User: What chemical problem does this site pose? The target is the small subunit of molybdopterin converting factor from Natrinema, and the binder is a 91-residue minibinder.

Target sequence: METEVTVYGPLRSATGDKTVVLEWAGGIVADALAALVDAYPRAASHLYDGDAVRASVRVSLAGDRAGLEEPVPEGAALAVVPAVQGGSRH

Starting binder: SIILGFPEITPDGRLRMMILERKDGKYTIYIFRLEGGRWRMLARNKEIDDYREALRQVRRELEEDLKEPYSEEMKRKFRRYIRIIEELERQ

Structure prediction before any mutation:
Amino acid sequence: METEVTVYGPLRSATGDKTVVLEWAGGIVADALAALVDAYPRAASHLYDGDAVRASVRVSLAGDRAGLEEPVPEGAALAVVPAVQGGSRH
Amino acid sequence: SIILGFPEITPDGRLRMMILERKDGKYTIYIFRLEGGRWRMLARNKEIDDYREALRQVRRELEEDLKEPYSEEMKRKFRRYIRIIEELERQ
Repeated sequence: METEVTVYGPLRSATGDKTVVLEWAGGIVADALAALVDAYPRAASHLYDGDAVRASVRVSLAGDRAGLEEPVPEGAALAVVPAVQGGSRH
Repeated sequence: SIILGFPEITPDGRLRMMILERKDGKYTIYIFRLEGGRWRMLARNKEIDDYREALRQVRRELEEDLKEPYSEEMKRKFRRYIRIIEELERQ
């Protein structure tokens, strides 16, 4: 199953691009995050605290905010916003 | 056709390969992992139209990997590859 994933902030350094396509077995949002980290290990620290997804991580599924236990339909696009880093700068 | 390939051992001991492919005038970066004697694709980027942009993306990936706790041997390989990519970017 292929899923388009758009990443934001420091996750872009982990993936090297703002959008990637995962090849994975499918499942729930939590499974997609695990597949993202499997492909891009540098993403782990932005998404997980130990084995748990960080509470500050936000996920959108097909444009709507999604919980970790929501199924990811074939063809749906995922957006992942990691834990916030530091304060504002200019 | 495969233009560049970067086998590596990640800090957690996994064998990984980043490949830059050119097909139909477009460029794609693939991530593979060795599993059971076979390379399995884990992800790919969206197609990139510009060769130099694709090279820059590969170089930035290697530069980010230098910040990770890779062995000194792997870091020396990454630095060598970065220099090669920088030369290709100038052509």

Advisor: A binder has to pair with an exposed strand edge while accommodating a very uneven spread of charge. The target presents acidic E2, E4, D17, E23 and D38, a positive R42, and a small nonpolar patch around A39, Y40 and P41.

In the starting design, the binder's fourth strand pairs with the target's backbone at V21 and E23. Binder arginines and a lysine meet several of the acids, while the binder's helix brings carboxylates to target R42. All structures and outcomes here are computational predictions, with no experiments behind them. Each mutant is compared with the template, meaning the best design so far.

User: What does L15->R do in the binder's second strand?

Advisor: Computed binding goes down sharply. L15 has no steady target contact, and the mutant yields no reliable binding pose. The leucine may support the binder's own core, where a charge would be costly, but the contacts cannot establish that.

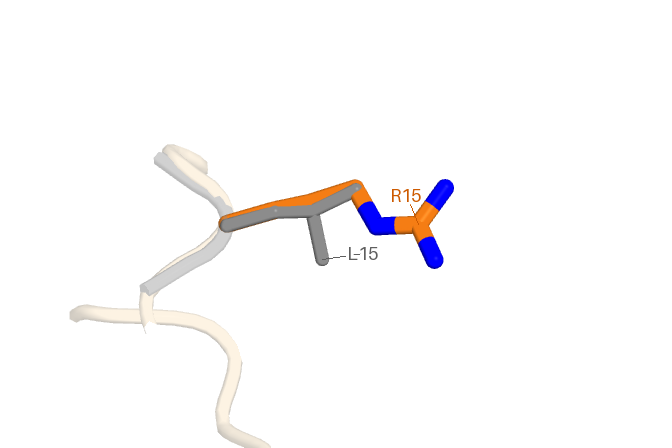
The binder's L15->R swap is overlaid on the earlier pose with the old side chain gray and the new one orange, and no target residue, which would be blue, is near enough to appear. Throughout, dashed lines are the polar contacts of just the one model drawn; some don't hold up in repeat predictions, and the text doesn't count them.

User: And T10->L, in the first strand?

Advisor: It comes out ahead in the prediction and becomes the template. The threonine makes no lasting contact, whereas leucine rests against target P41. A longer, nonpolar side chain plausibly suits the proline's hydrocarbon ring.

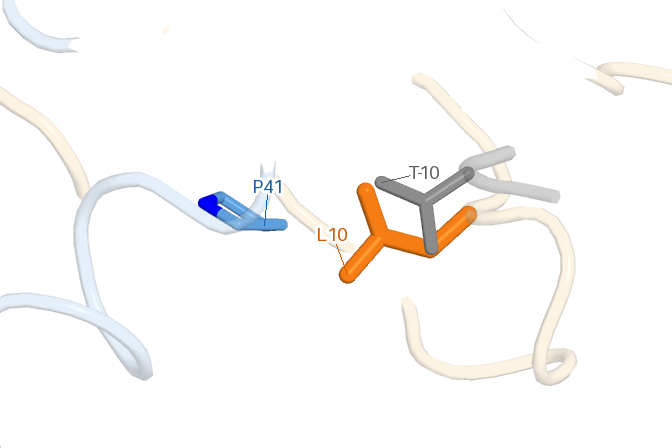
Binder T10->L is shown with target P41.

User: How about L42->A together with N45->S?

Advisor: The pair is predicted to be very damaging. Binder L42, in the fourth strand, forms a backbone hydrogen bond with target E23 and lies against target D38 and A39. Binder N45, in a loop, only grazes target D17 and T19. With both shortened, no dependable pose emerges. Lost leucine packing is a reasonable suspect, though neither swap is tested alone.

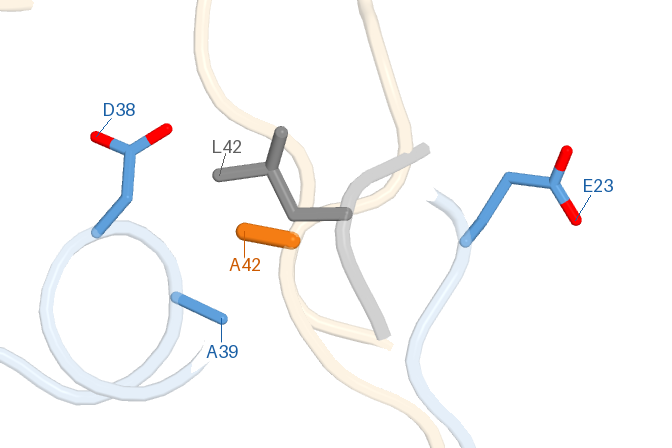
Binder L42->A is overlaid on the earlier pose beside target E23, D38 and A39.

User: What happens with R16->L in the second strand?

Advisor: This mutant falls behind in the prediction. The arginine donates a hydrogen bond to the backbone of target A39, which leucine's side chain cannot do, and the leucine merely brushes target D38 and A39. Binder N45 gains contact with target D17, but binder I31, L42 and Q57 lose contacts with target A39, D38 and G16, respectively. The arginine may therefore help seat the wider interface.

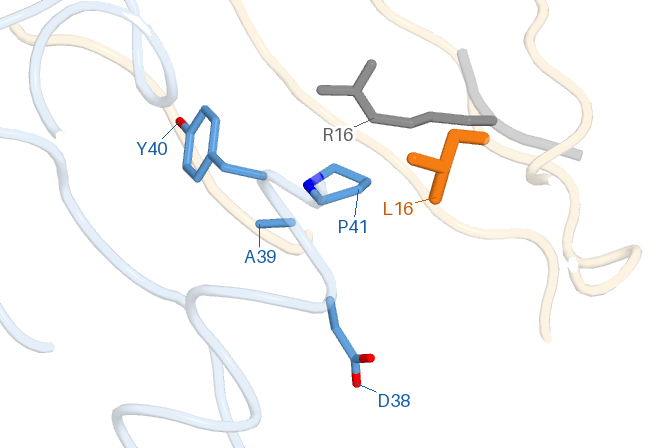
Binder R16->L is shown near target D38, A39, Y40 and P41.

User: What about F6->L with I19->V?

Advisor: Computed binding goes up, and both swaps join L10 in the template. These positions, in the first and second strands, have no steady target contact before or after, so the interface offers no explanation. Smaller hydrophobic side chains might fit better within the binder, but neither swap can be credited individually.

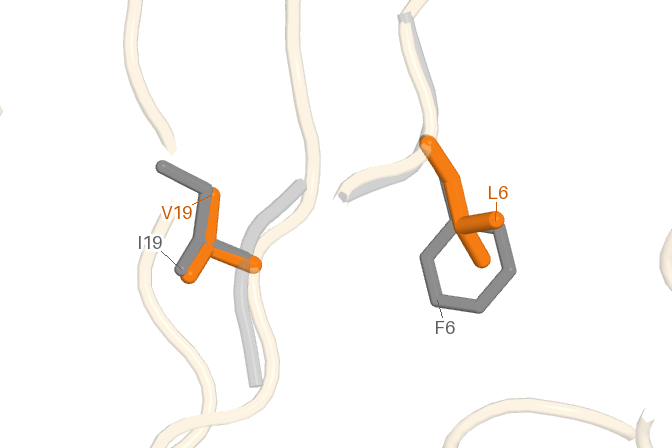
Binder F6->L and I19->V are shown, with no target residue close enough to draw.

User: How does E64->K fare in the helix?

Advisor: It is computed to be strongly unfavorable. The glutamate lies against target R42. Lysine keeps that contact and adds a hydrogen bond to the backbone of target S13, but it also puts a positive charge close to the arginine. Repulsion probably outweighs the new bond.

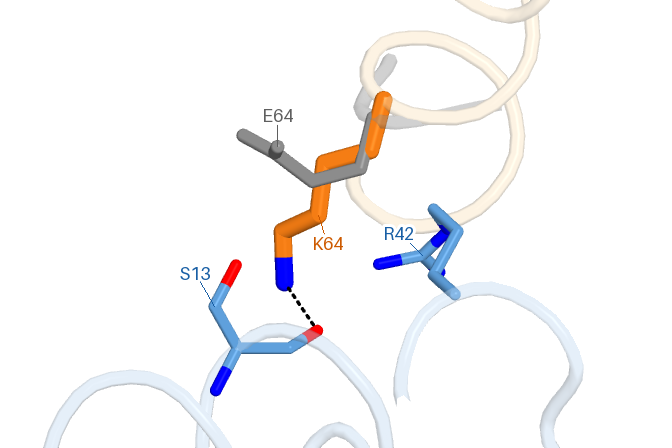
Binder E64->K is shown with target S13 and R42.

User: And E68->K, in the loop beyond that helix?

Advisor: Computed binding drops steeply. This glutamate also sits against target R42, and with lysine the complex has no trustworthy pose. The new contacts are thus unknown, but the result fits the idea that the arginine disfavors positive neighbors.

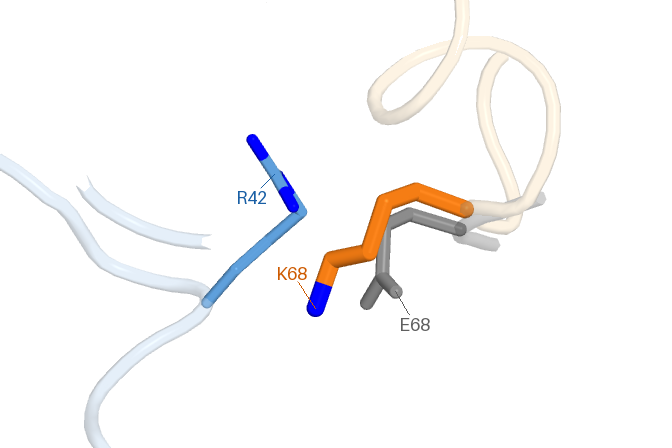
Binder E68->K is shown with target R42.

User: What does the second strand make of R14->D plus R16->Y?

Advisor: The mutant comes out far behind in the prediction. In the template, binder R14 forms a salt bridge with target D38, and binder R16 bonds to the backbone of target A39. The mutant settles into no clear pose. Aspartate would face a like charge, and tyrosine may not reproduce the arginine's bond, but their shares of the loss cannot be separated.

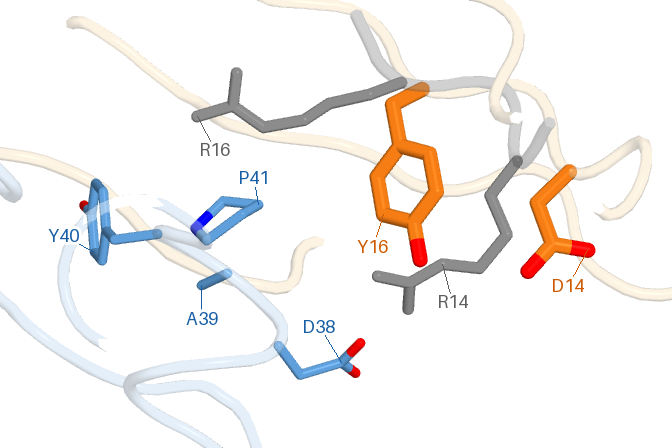
Binder R14->D and R16->Y are overlaid on the earlier pose near target D38, A39, Y40 and P41.

User: What about K46->Y, in the loop after the fourth strand?

Advisor: That swap is predicted to be severely damaging. The lysine pairs with the carboxylate of target E4 and rests on target T19, while the tyrosine mutant has no reliable placement. A rigid, neutral ring is probably a poor substitute for a flexible chain with a positive tip.

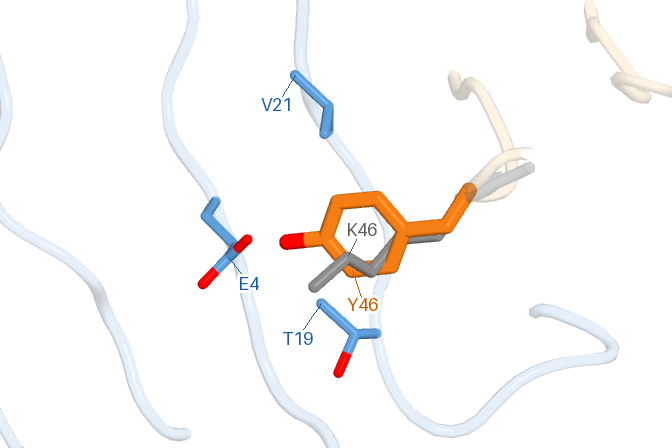
Binder K46->Y is overlaid on the earlier pose beside target E4, T19 and V21.

User: And Q57->K, in the helix?

Advisor: It is computed to be favorable, so K57 is carried into the template. Glutamine hydrogen-bonds to the backbone of target G16, whereas lysine forms a salt bridge with neighboring target D17. The charge pair seems to be the more useful contact. The same helix can evidently face an acid at one point and an arginine further along, so each position needs its own charge choice.

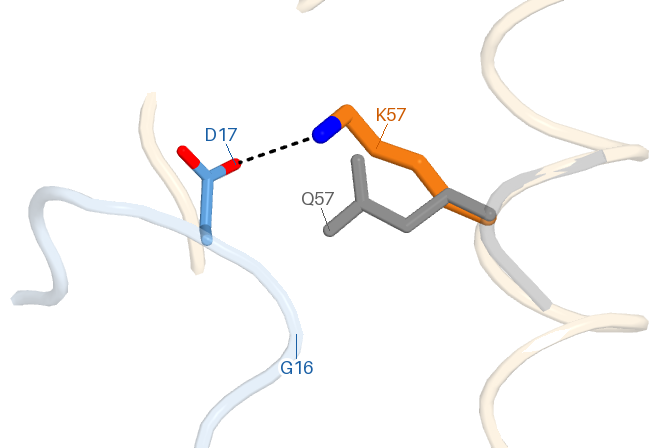
Binder Q57->K is shown with target G16 and D17.

User: What comes of R44->K combined with D65->W?

Advisor: Computed binding goes down a long way. At binder position 44, in the fourth strand, lysine keeps the backbone bond and packing with target V21 but loses the arginine's salt bridge to target E2. In the helix, tryptophan gives up the aspartate's salt bridge to target R42 and hardly reaches that residue. Either loss could matter. Keeping a positive charge does not guarantee keeping an ion pair.

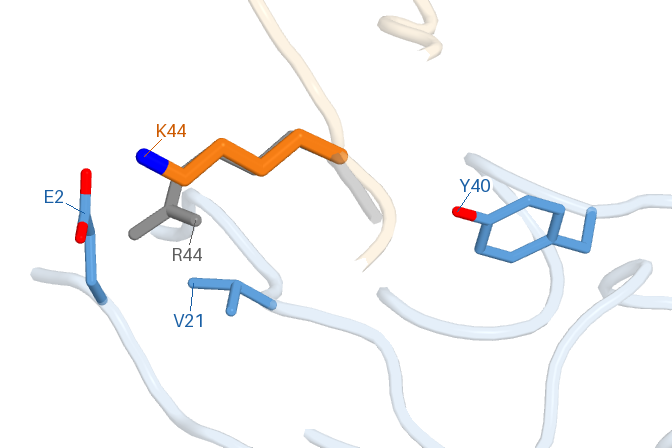
Binder R44->K is shown with target E2, V21 and Y40.

User: How about Y51->L, in the helix?

Advisor: It is predicted to be tolerated, with essentially no change, and the template stays as it is. Neither side chain makes steady contact with the target, which fits a position with little role in the interface.

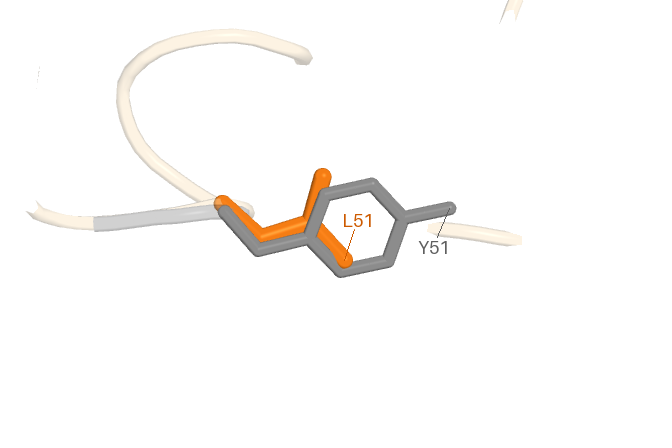
Binder Y51->L is shown, with no target residue within drawing range.

User: And L42->I with D65->P?

Advisor: Together they are computed to be highly unfavorable. Isoleucine preserves the backbone bond to target E23 and the contact with target A39, but no longer lies against target D38. Proline loses the salt bridge to target R42, scarcely contacts it, and may distort the binder's helix. Binder E61 gains packing on target G16, apparently too little to compensate. Both mutants lacking D65 fare poorly in the prediction, but each carries a second swap.

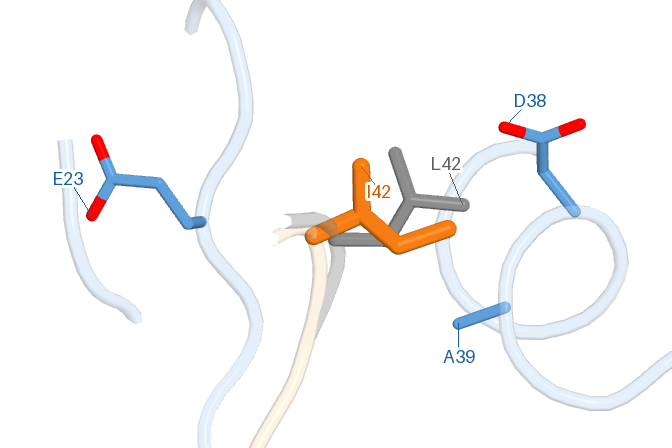
Binder L42->I is shown with target E23, D38 and A39.

User: What does M18->W do in the second strand?

Advisor: Computed binding goes down. Methionine has no steady target contact, and tryptophan only skims target Y40, while binder E61 picks up contact with target G16. These changes do not explain the decline, although the large ring may crowd its surroundings.

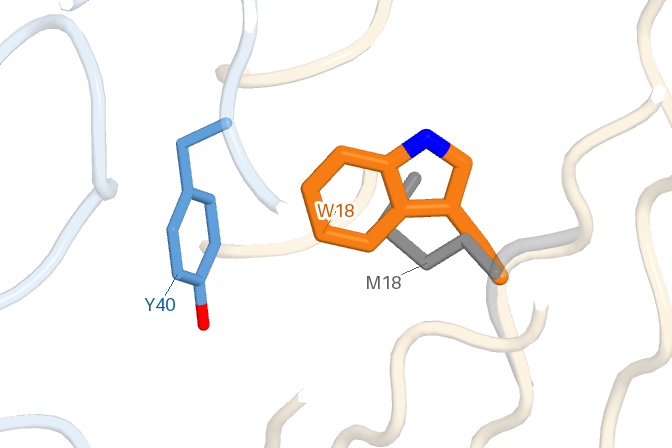
Binder M18->W is shown with target Y40.

User: What about R33->H alongside M41->R?

Advisor: The prediction comes out about level, so neither swap is kept. In the third strand, histidine trades the arginine's salt bridge with target D38 for a hydrogen bond to that residue's backbone. In the fourth, arginine retains methionine's packing on target E23 and adds a salt bridge to it. A gain may offset a loss, or both swaps may matter little.

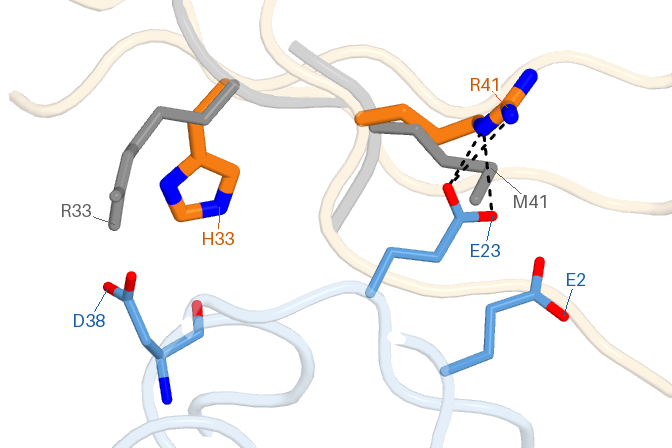
Binder M41->R and R33->H are shown with target E2, E23 and D38.

User: And E61->T, in the helix?

Advisor: Computed binding holds roughly steady, and the template is retained. Glutamate bonds to the backbone of target G16 and forms a salt bridge with target R42, while threonine only grazes both. Binder K57 gains packing on target D17, which may compensate, and the binder's other acids remain near target R42. A salt bridge in a model is not necessarily essential.

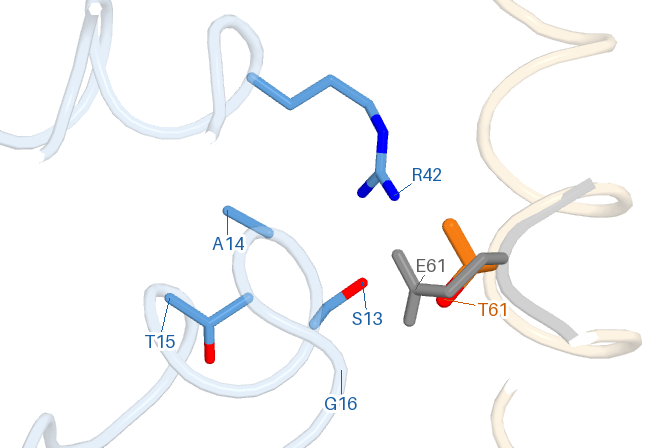
Binder E61->T is shown with target S13, A14, T15, G16 and R42.

User: Which design is best overall?

Advisor: The one carrying F6->L, T10->L, I19->V and Q57->K. It comes out far ahead of the start in the prediction, with a confidently modelled interface, in which binder N45 also hydrogen-bonds to target D17.

Final binder: SIILGLPEILPDGRLRMMVLERKDGKYTIYIFRLEGGRWRMLARNKEIDDYREALRKVRRELEEDLKEPYSEEMKRKFRRYIRIIEELERQ

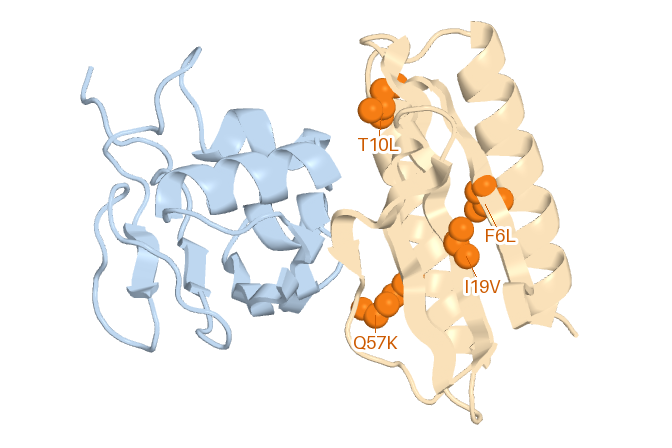
The final complex is shown with the target pale blue, the binder pale orange and the side chains that differ from the start as orange spheres.

User: So what does this target want from a binder?

Advisor: The predictions favor an interface built on backbone pairing from binder L42 and R44 to target E23 and V21. Nonpolar side chains cover the patch beside it, with binder L10 on target P41, binder I31 on target A39 and Y40, and binder A43 on target L22 and Y40.

They also favor long, positive side chains around that center. Binder K46 meets target E4, binder K57 meets target D17, and binder R16 bonds to the backbone of target A39. Binder R14 and R44, facing target D38 and E2, look worth keeping, as do binder L42 and D65, though the evidence for these four comes only from paired swaps.

Near target R42, the predictions favor acidic side chains and strongly disfavor lysine at binder positions 64 and 68. They also argue against arginine at binder position 15 and tryptophan at 18, despite little target contact there. Binder positions 51 and 61, and 33 and 41 as a pair, appear to leave more room for variation.